Designing a minibinder against a Shewanella LRAT domain-containing protein

A phenylalanine near the end of a helix is the landmark of this site on a Shewanella LRAT domain-containing protein. The rest of that helix, some strands and a loop complete the surface facing our 76-residue helical minibinder.

Target sequence: MNNNLKPGSLLFRSKGIVEHVGVYLGGDRVIHSSPETGVKVVLIKEFCKGKAIKVQNVEDLDVETLSTRIETIFAGSTEYCLTSRNCQHIANYLIHGTPVSPQLRWALLGGVLGSLFATYRGSNSMLYLAGGALLGCLVYSGSLKYDLLLNENEIGSAIL

Starting binder: DPLYQAIAEFVLIFQARDDDEEFERRYKKFREVYRDILKYYEEKGDKPRIANLRRLMRHARRAYREFRRRVRRRNA

Computed backbone of the complex, before any changes:
């Protein structure tokens, strides 16, 4: 099996019930958006924070396309925004050209369905909204398929 | 795979957009990396990689010109 990380691959690290995603640039570098820093290039070991990473390989990106998307990201705000510039928005834009967050969309769907259920039962809609959003995140996380799993000690050989 | 080293250095230029001294340093580093990798692919005769690398340099030059315009506006 090929354990080498391919530049352009999506790297996922669990962050509680949500998945944190970044884009592997090659060498020891990952670009991601985090609440602490916004969009930033970090070392892969800093991205991993001592946890295993899950990898989705993608097709080789055209350099012209990738360069343009990078320029577009940095021409605007790089501050983290849950609804428009979270880690998934940035990664999806870089790789697929659309700044969407499937995780947020699933959370919103779950929250709406939870709120409607609470209204139907005459219950506290805020609790059901929160619970539905959490369930949406779990559905998203469970739907992901990964090509490779790397523990912290496997990262050094995978980036060669 | 050296092309991706150039891509990583390219992104670091944009990350430095708010620090003029760091921007200059990152652009200079990118040019050094570009020159080395271009030589590597020229020796191998890898025309697609050379074309990709030159496209990346074109984007970096545009970014540098925009940076210089911003600096001039701040000083005017």
């Amino acid at each position: 099996m090929n354990n080498n990380l391919k530049p352009g691959s999506l790297l996922f690290r669990s962050k509680g019930i949500v998945e944190h995603v970044g884009v592997y640039l090659g060498g020891d570098r990952v670009i991601h958006s985090s609440p602490e820093t916004g969009v930033k290039v970090v070392l892969i070991k800093e991205f991993c924070k001592g946890k295993a990473i899950k990898v989705q390989n993608v097709e080789d990106l055209d350099v012209e396309t990738l360069s343009t998307r990078i320029e577009t990201i940095f021409a605007g705000s790089t501050e983290y925004c849950l609804t428009s510039r979270n880690c998934q928005h940035i990664a999806n834009y870089l790789i697929h050209g659309t700044p969407v967050s499937p995780q947020l969309r699933w959370a919103l769907l779950g929250g709406v369905l939870g709120s409607l259920f609470a209204t139907y039962r005459g219950s506290n809609s805020m609790l059901y909204l929160a619970g539905g959003a959490l369930l949406g995140c779990l559905v998203y996380s469970g739907s992901l398929k990964y090509d490779l799993l790397l523990n912290e000690n496997e990262i050094g050989s995978a980036i060669l | 795979d050296p092309l991706y080293q150039a891509i990583a250095e390219f992104v670091l230029i944009f990350q430095a957009r708010d620090d003029d001294e760091e921007f200059e340093r990152r652009y200079k580093k990118f040019r050094e990396v570009y020159r080395d990798i271009l030589k590597y692919y020229e020796e191998k005769g890898d025309k697609p990689r050379i074309a990709n690398l030159r496209r990346l340099m074109r984007h970096a030059r545009r970014a540098y010109r925009e940076f210089r315009r911003r600096v001039r506006r701040r000083n005017a």

All structures here are models, so every effect on binding is a prediction, not a measurement. Each step mutates the reference, meaning the best design so far, and is compared with it. Mutated residues belong to the binder, and the partners they contact belong to the target.

Step 1. Problem: Tyr4 in helix 1 rests on target Pro7, and Asn52 in helix 3 on Val63. What does Tyr4Met/Asn52Met do? Solution: Predicted affinity is about unchanged, so the starting design remains the reference. The binder shifts, with Met4 adding Leu25, Val63, Leu66 and Ser67 and Met52 moving to Glu64. Binder Phe10 loses Ser67 and Ile70, which may offset the gains.

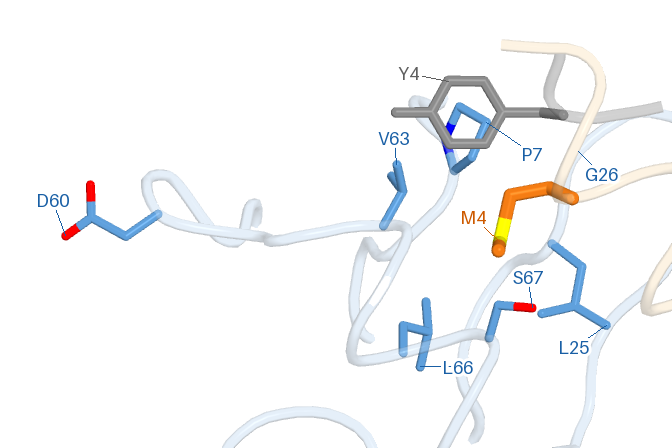
Tyr4Met near target Pro7, Leu25, Val63 and Leu66, with the old side chain gray, the new one orange and target residues blue. These views use one predicted model apiece and draw its polar contacts as dashes; the discussion ignores those that don't recur across predictions.

Step 2. Problem: In helix 1, Val11 packs against target Val41, Ile70 and Phe74, and Leu12 against Val41. How does Val11Met/Leu12Asn fare? Solution: It is expected to be a much weaker binder and is dropped. No reliable pose emerges. The longer methionine may crowd this hydrophobic patch, though asparagine could also be responsible.

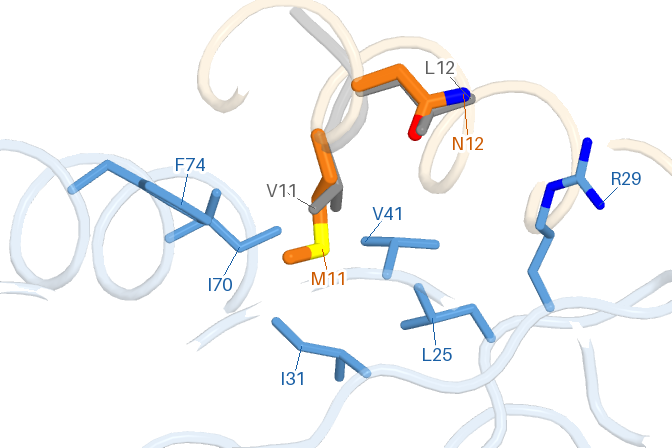
Val11Met/Leu12Asn beside target Arg29, Val41, Ile70 and Phe74.

Step 3. Problem: Tyr4 touches target Pro7, while His59 in helix 3 hydrogen-bonds to Glu64 and Glu71 and lies against Ser67. What follows from Tyr4Asp/His59Ser? Solution: The predicted effect is neutral, and the reference stays. Asp4 contacts Pro7 and Gly26, and Ser59 retains the Glu71 hydrogen bond. Neither ring seems essential in this pose.

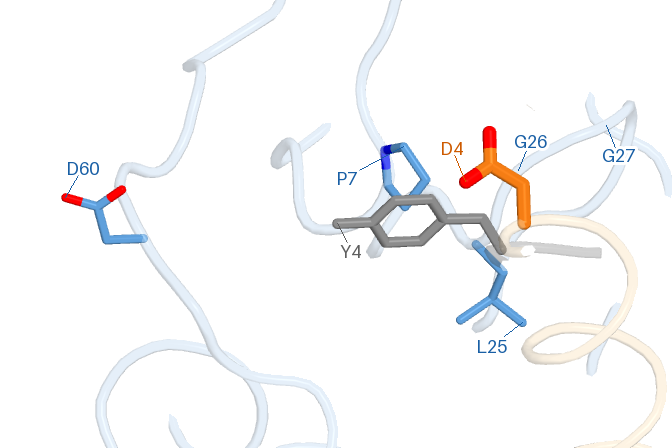
Tyr4Asp near target Pro7, Leu25 and Gly26.

Step 4. Problem: Asp1, at the binder's tip, has no steady partner, and Arg62 in helix 3 forms a salt bridge with target Glu71. What about Asp1His/Arg62Trp? Solution: Predicted affinity decreases, and the pair is discarded. The pose is uncertain, but tryptophan cannot replace the positive charge, a plausible cost.

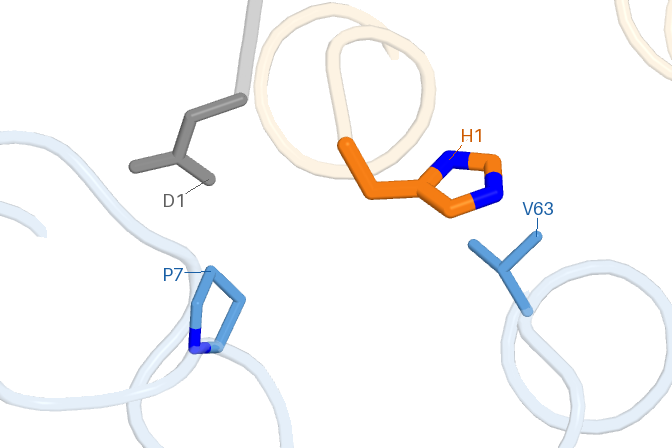
Asp1His with target Pro7 and Val63.

Step 5. Problem: Tyr4 meets target Pro7, Asn52 meets Val63, and His59 bonds to Glu64 and Glu71. What if all become nonpolar, in Tyr4Phe/Asn52Val/His59Phe? Solution: Predicted binding hardly moves, leaving the reference in place. Phe4 adds Leu25, Leu61, Val63 and Leu66, Val52 meets Glu64, and Phe59 only grazes Glu71. Added hydrophobic packing may balance the lost hydrogen bonds.

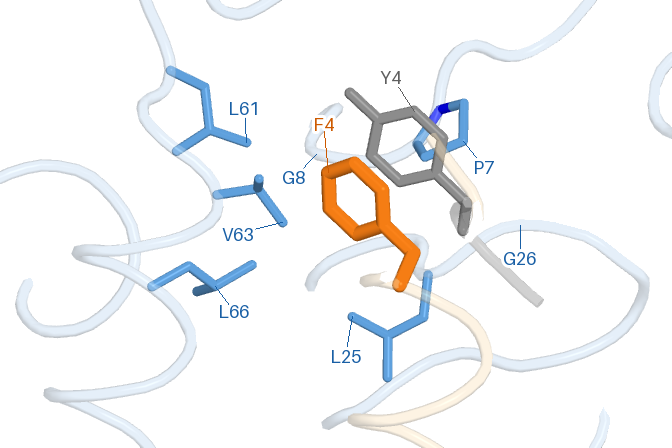
Tyr4Phe among target Pro7, Leu25, Leu61, Val63 and Leu66.

Step 6. Problem: Arg17, in the loop after helix 1, hydrogen-bonds to target Thr78, while Asn52 touches Val63 and His59 the two glutamates. What does Arg17Ile/Asn52Ile/His59Phe bring? Solution: The predicted effect is negative, so nothing is kept. No dependable pose is found. Since step 5 tolerates Phe59, the isoleucines, or the loss of hydrogen bonds at both 17 and 59, may be responsible.

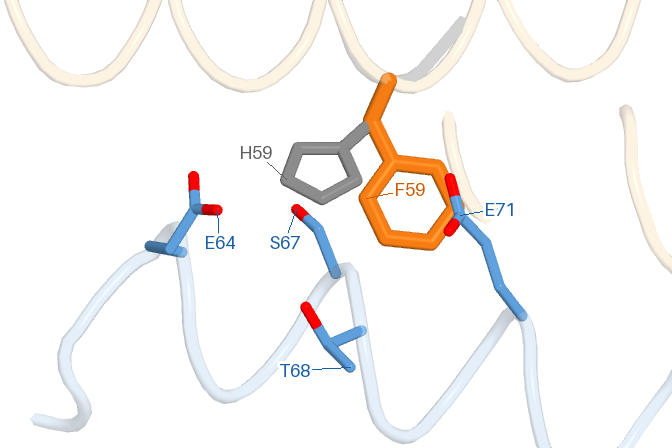
His59Phe laid onto the reference pose, by target Glu64, Ser67 and Glu71.

Step 7. Problem: Ile7 in helix 1 packs against target Leu66, while Asn52 and Leu56 in helix 3 flank Val63. How does Ile7Leu/Asn52Gly/Leu56Glu compare? Solution: It is expected to be a weaker binder and is set aside. Its placement is unresolved. Glycine may loosen the helix, and Glu56 brings negative charge toward an already acidic surface.

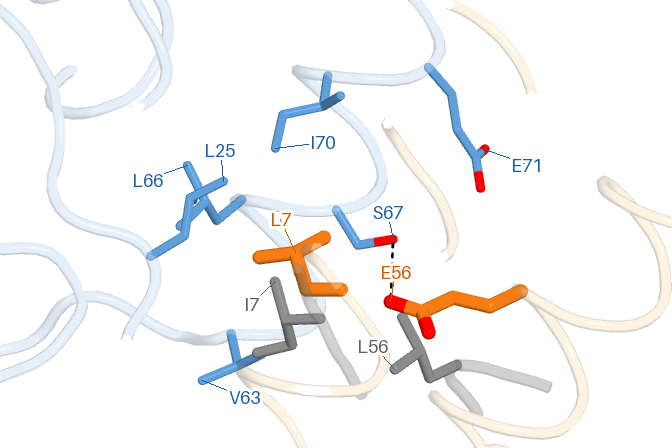
Ile7Leu and Leu56Glu near target Val63, Leu66, Ile70 and Glu71.

Step 8. Problem: Tyr4 lies on target Pro7. Gln15 in helix 1 packs against Lys40 and Val41 and hydrogen-bonds to the Val41 backbone. What comes of Tyr4Val/Gln15Leu? Solution: Predicted affinity decreases sharply, and the reference holds. The model cannot place this variant with confidence. Position 4 has accepted varied side chains, so suspicion falls on leucine, which cannot make glutamine's hydrogen bond.

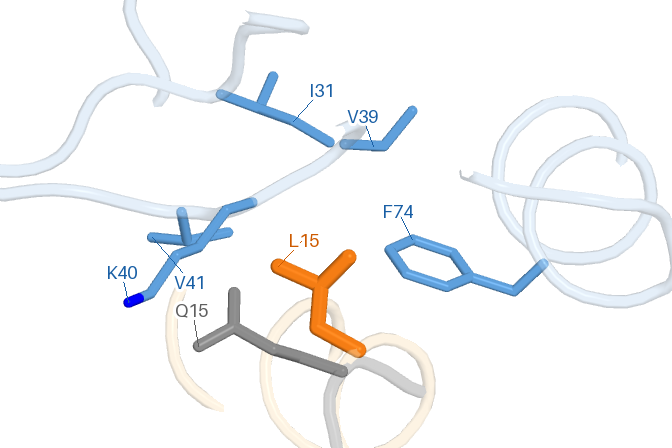
Gln15Leu laid onto the reference pose, beside target Lys40, Val41 and Phe74.

Step 9. Problem: In helix 3, Pro48 has no steady partner and Leu56 touches target Val63. What happens with Pro48Gly/Leu56Phe? Solution: Predicted affinity increases, making this the new reference. The binder repositions, with Phe56 against Ser67 and Glu71 and Gly48 skimming Glu64, while binder Tyr4 gains Gly8 and Leu25. The broad ring may suit the target helix, or removing proline may let the binder settle differently.

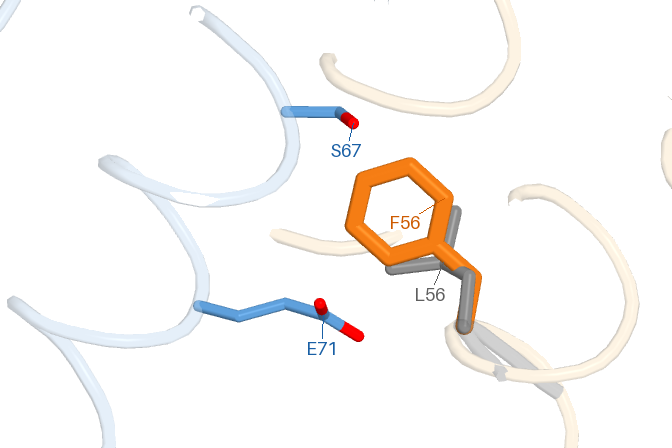
Leu56Phe with target Ser67 and Glu71, the old binder laid onto the new pose.

Step 10. Problem: In helix 1, Ala8 touches target Arg29 and Leu12 touches Val41, while Asn52 now hydrogen-bonds to Ser67. What does Ala8Ile/Leu12Glu/Asn52Ala do? Solution: The predicted effect is positive, and all three mutations carry forward. Ile8 reaches Leu25 as well as Arg29, Glu12 forms a salt bridge with Arg29, and Ala52 brushes Glu64 and Ser67. Fuller packing and complementary charge probably help, though their shares cannot be separated.

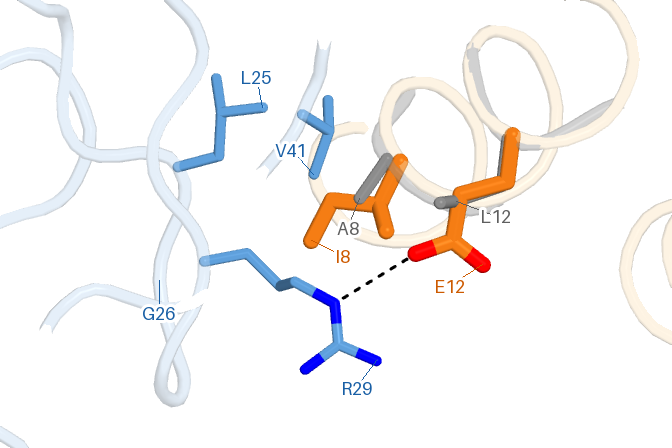
Ala8Ile/Leu12Glu facing target Leu25, Arg29 and Val41.

Step 11. Problem: In helix 3, Arg49 pairs with target Asp62 and Glu64, Arg55 bonds to Thr68 and Glu71, and Phe56 covers Ser67, Ile70 and Glu71. How does Arg49Glu/Arg55Gln/Phe56Tyr fare? Solution: It is expected to be a far weaker binder and is rejected. Glu49 has no steady partner, Gln55 hydrogen-bonds to Ser67 and the Glu64 backbone, and Tyr56 to the backbone of Val63 and Ser67. These bonds apparently cannot replace salt bridges on an acidic surface.

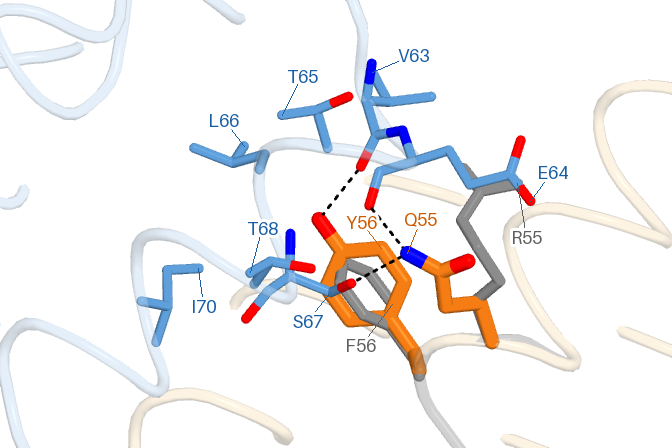
Phe56Tyr and Arg55Gln along target Val63, Glu64, Ser67 and Thr68, the old binder laid onto the new pose.

Step 12. Problem: Asp1 now touches target Val63, while Phe23 in helix 2 has no steady partner. What is the effect of Asp1Ser/Phe23Tyr? Solution: This is expected to be a stronger binder, and it becomes the reference. Ser1 only grazes Val63, and Tyr23 still has no steady partner, so the contacts do not explain the gain.

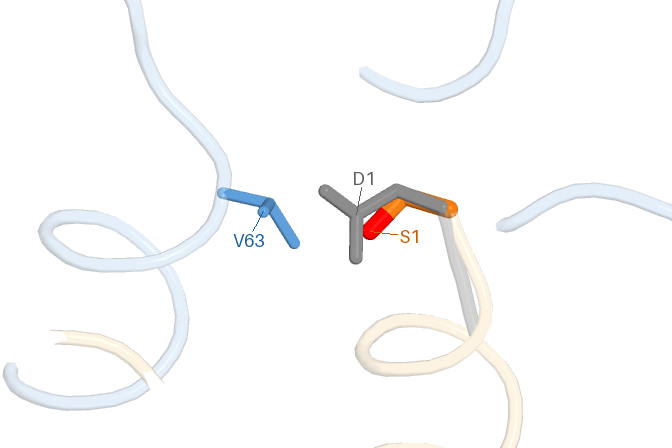
Asp1Ser beside target Val63.

Step 13. Problem: Leu3 in helix 1 packs against target Val63 and Ser67, and Arg49 now only brushes Val63 and Glu64. What does Leu3Met/Arg49Tyr change? Solution: Predicted affinity stays about level, so the reference is retained. Met3 keeps leucine's partners, and Tyr49 packs against Val63 and Glu64. Both positions seem to allow some latitude.

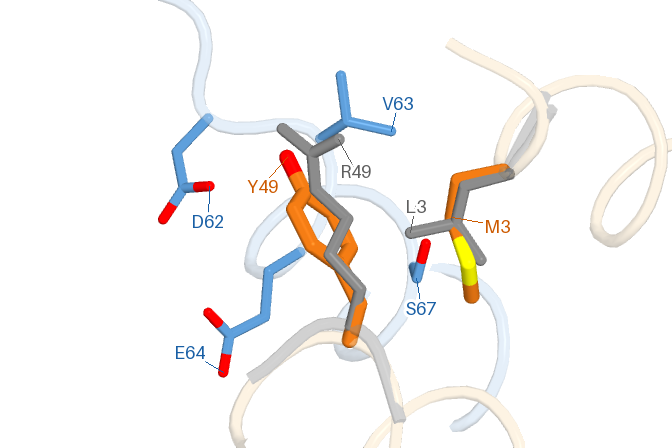
Leu3Met/Arg49Tyr around target Val63, Glu64 and Ser67.

Step 14. Problem: Arg49 skims target Val63 and Glu64, while Arg55 forms a salt bridge with Glu71 and a hydrogen bond with Thr72. What about Arg49His/Arg55Phe? Solution: The predicted effect is strongly negative, and both are dropped. There is no trustworthy pose to inspect. Because step 13 tolerates replacing Arg49, losing the polar bonds of Arg55 is the likelier cause.

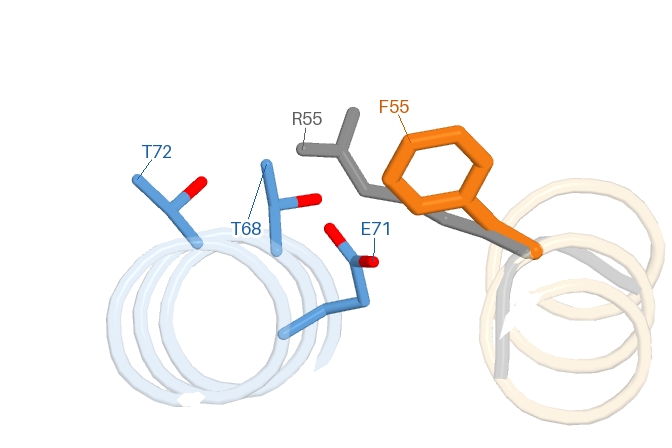
Arg55Phe laid onto the reference pose, near target Thr68, Glu71 and Thr72.

Step 15. Problem: Phe14 in helix 1 leans on target Phe74, and Phe56 on Ser67 and Glu71. Where does Phe14Tyr/Phe56Met lead? Solution: Predicted affinity decreases greatly, so the reference stands. Tyr14 keeps Phe74, but Met56 holds only Glu71, and binder Ile7 loses Leu25 and Leu66. Flexible methionine may brace the pose less well than a ring, although the added hydroxyl could also matter.

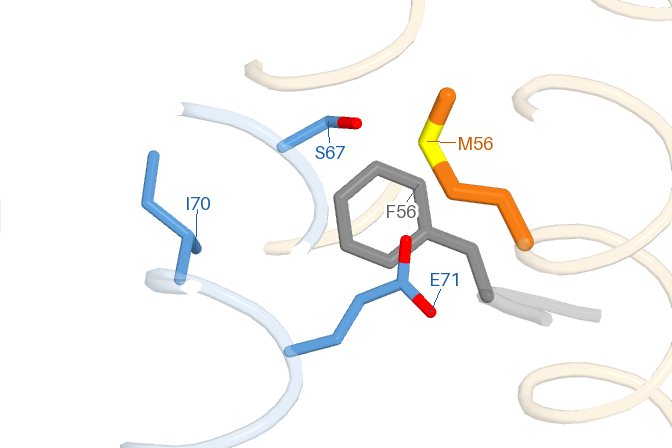
Phe56Met near target Ser67, Ile70 and Glu71.

Step 16. Problem: Tyr4 now hydrogen-bonds to the target's Pro7 backbone and packs against Pro7, Leu25, Val63 and Leu66, while Gly48 skims Glu64. What does Tyr4Glu/Gly48Pro do? Solution: A much weaker binder is expected, and it is not kept. The pose is undetermined. Charge may suit this hydrophobic patch poorly, but Asp4 is tolerated in the earlier pose, and the restored proline could contribute.

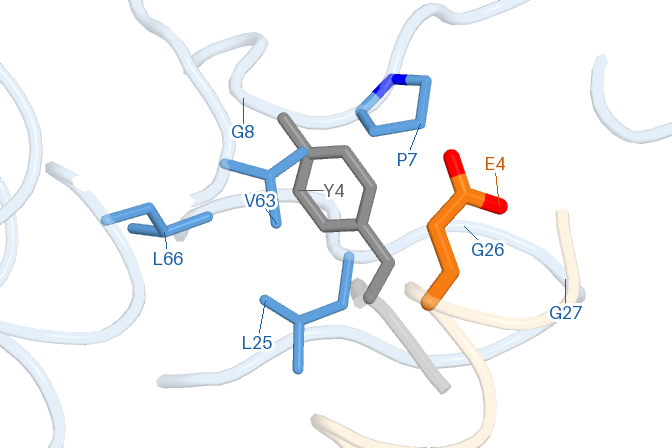
Tyr4Glu among target Pro7, Leu25, Val63 and Leu66.

Step 17. Problem: Tyr4 occupies that same patch, and Phe10 in helix 1 packs against target Phe74. How does Tyr4Lys/Phe10Leu compare? Solution: The predicted effect is heavily negative, leaving the reference unchanged. No convincing pose appears. Removing both aromatic rings may weaken the grip of helix 1, but neither mutation is tested alone.

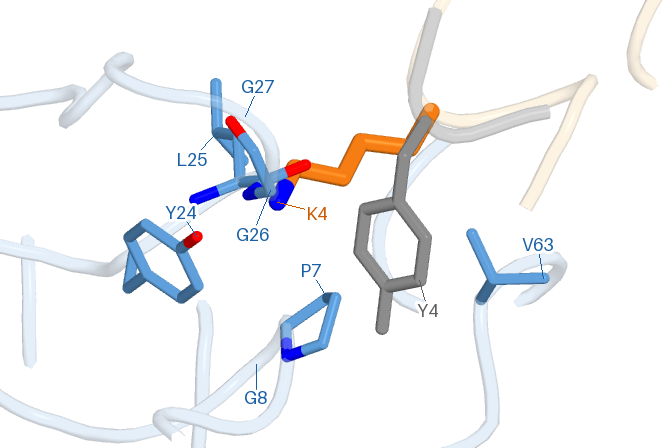
Tyr4Lys laid onto the reference pose, by target Pro7, Leu25 and Val63.

Step 18. Problem: Phe56 packs against target Ser67 and Glu71. His59 touches Glu71, Phe74 and Ala75, hydrogen-bonding to Glu71 and the Phe74 backbone. What results from Phe56Leu/His59Phe? Solution: Predicted affinity decreases, and the pair is declined. Leu56 merely brushes its partners, while Phe59 keeps Phe74 and Ala75 without the hydrogen bonds. Either loss may matter in this pose.

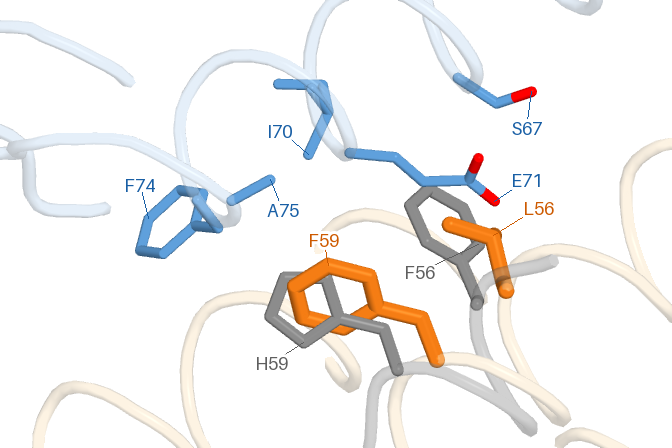
Phe56Leu/His59Phe along target Ser67, Glu71, Phe74 and Ala75.

The best design is the one from step 12, carrying Asp1Ser/Ala8Ile/Leu12Glu/Phe23Tyr/Pro48Gly/Asn52Ala/Leu56Phe. It is expected to be a far stronger binder than the start, and its interface is modeled with confidence.

Final binder: SPLYQAIIEFVEIFQARDDDEEYERRYKKFREVYRDILKYYEEKGDKGRIAALRRFMRHARRAYREFRRRVRRRNA

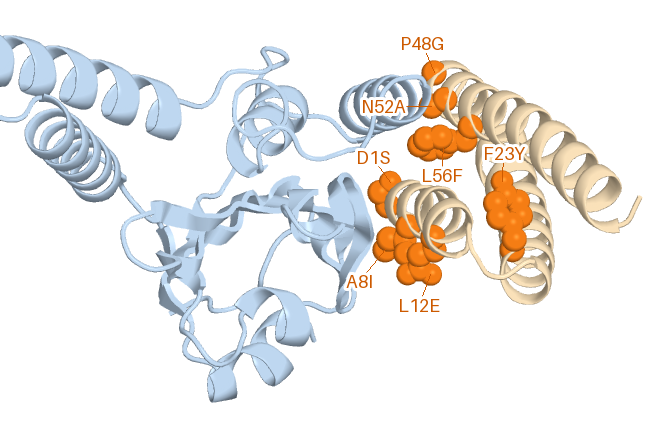
The final complex, with the target pale blue, the binder pale orange and side chains that differ from the start as orange spheres.

What does this target want? On binder helix 1, the predictions favor a hydrophobic face: Tyr4, Ile7 and Ile8 around target Leu25, and Phe10, Val11 and Phe14 around target Phe74. Beside that face, they favor acidic Glu12 opposite target Arg29, and Gln15 for its hydrogen bond to the Val41 backbone. On helix 3, they favor positive Arg55, aromatic Phe56 and hydrogen-bonding His59, all gathered at target Glu71.

The predictions argue against adding negative charge to helix 3, removing the polar groups of Gln15 or Arg55, enlarging Val11, replacing Phe56, or putting a charge at position 4 in the final pose. Every step combines mutations, so each of these preferences remains an inference.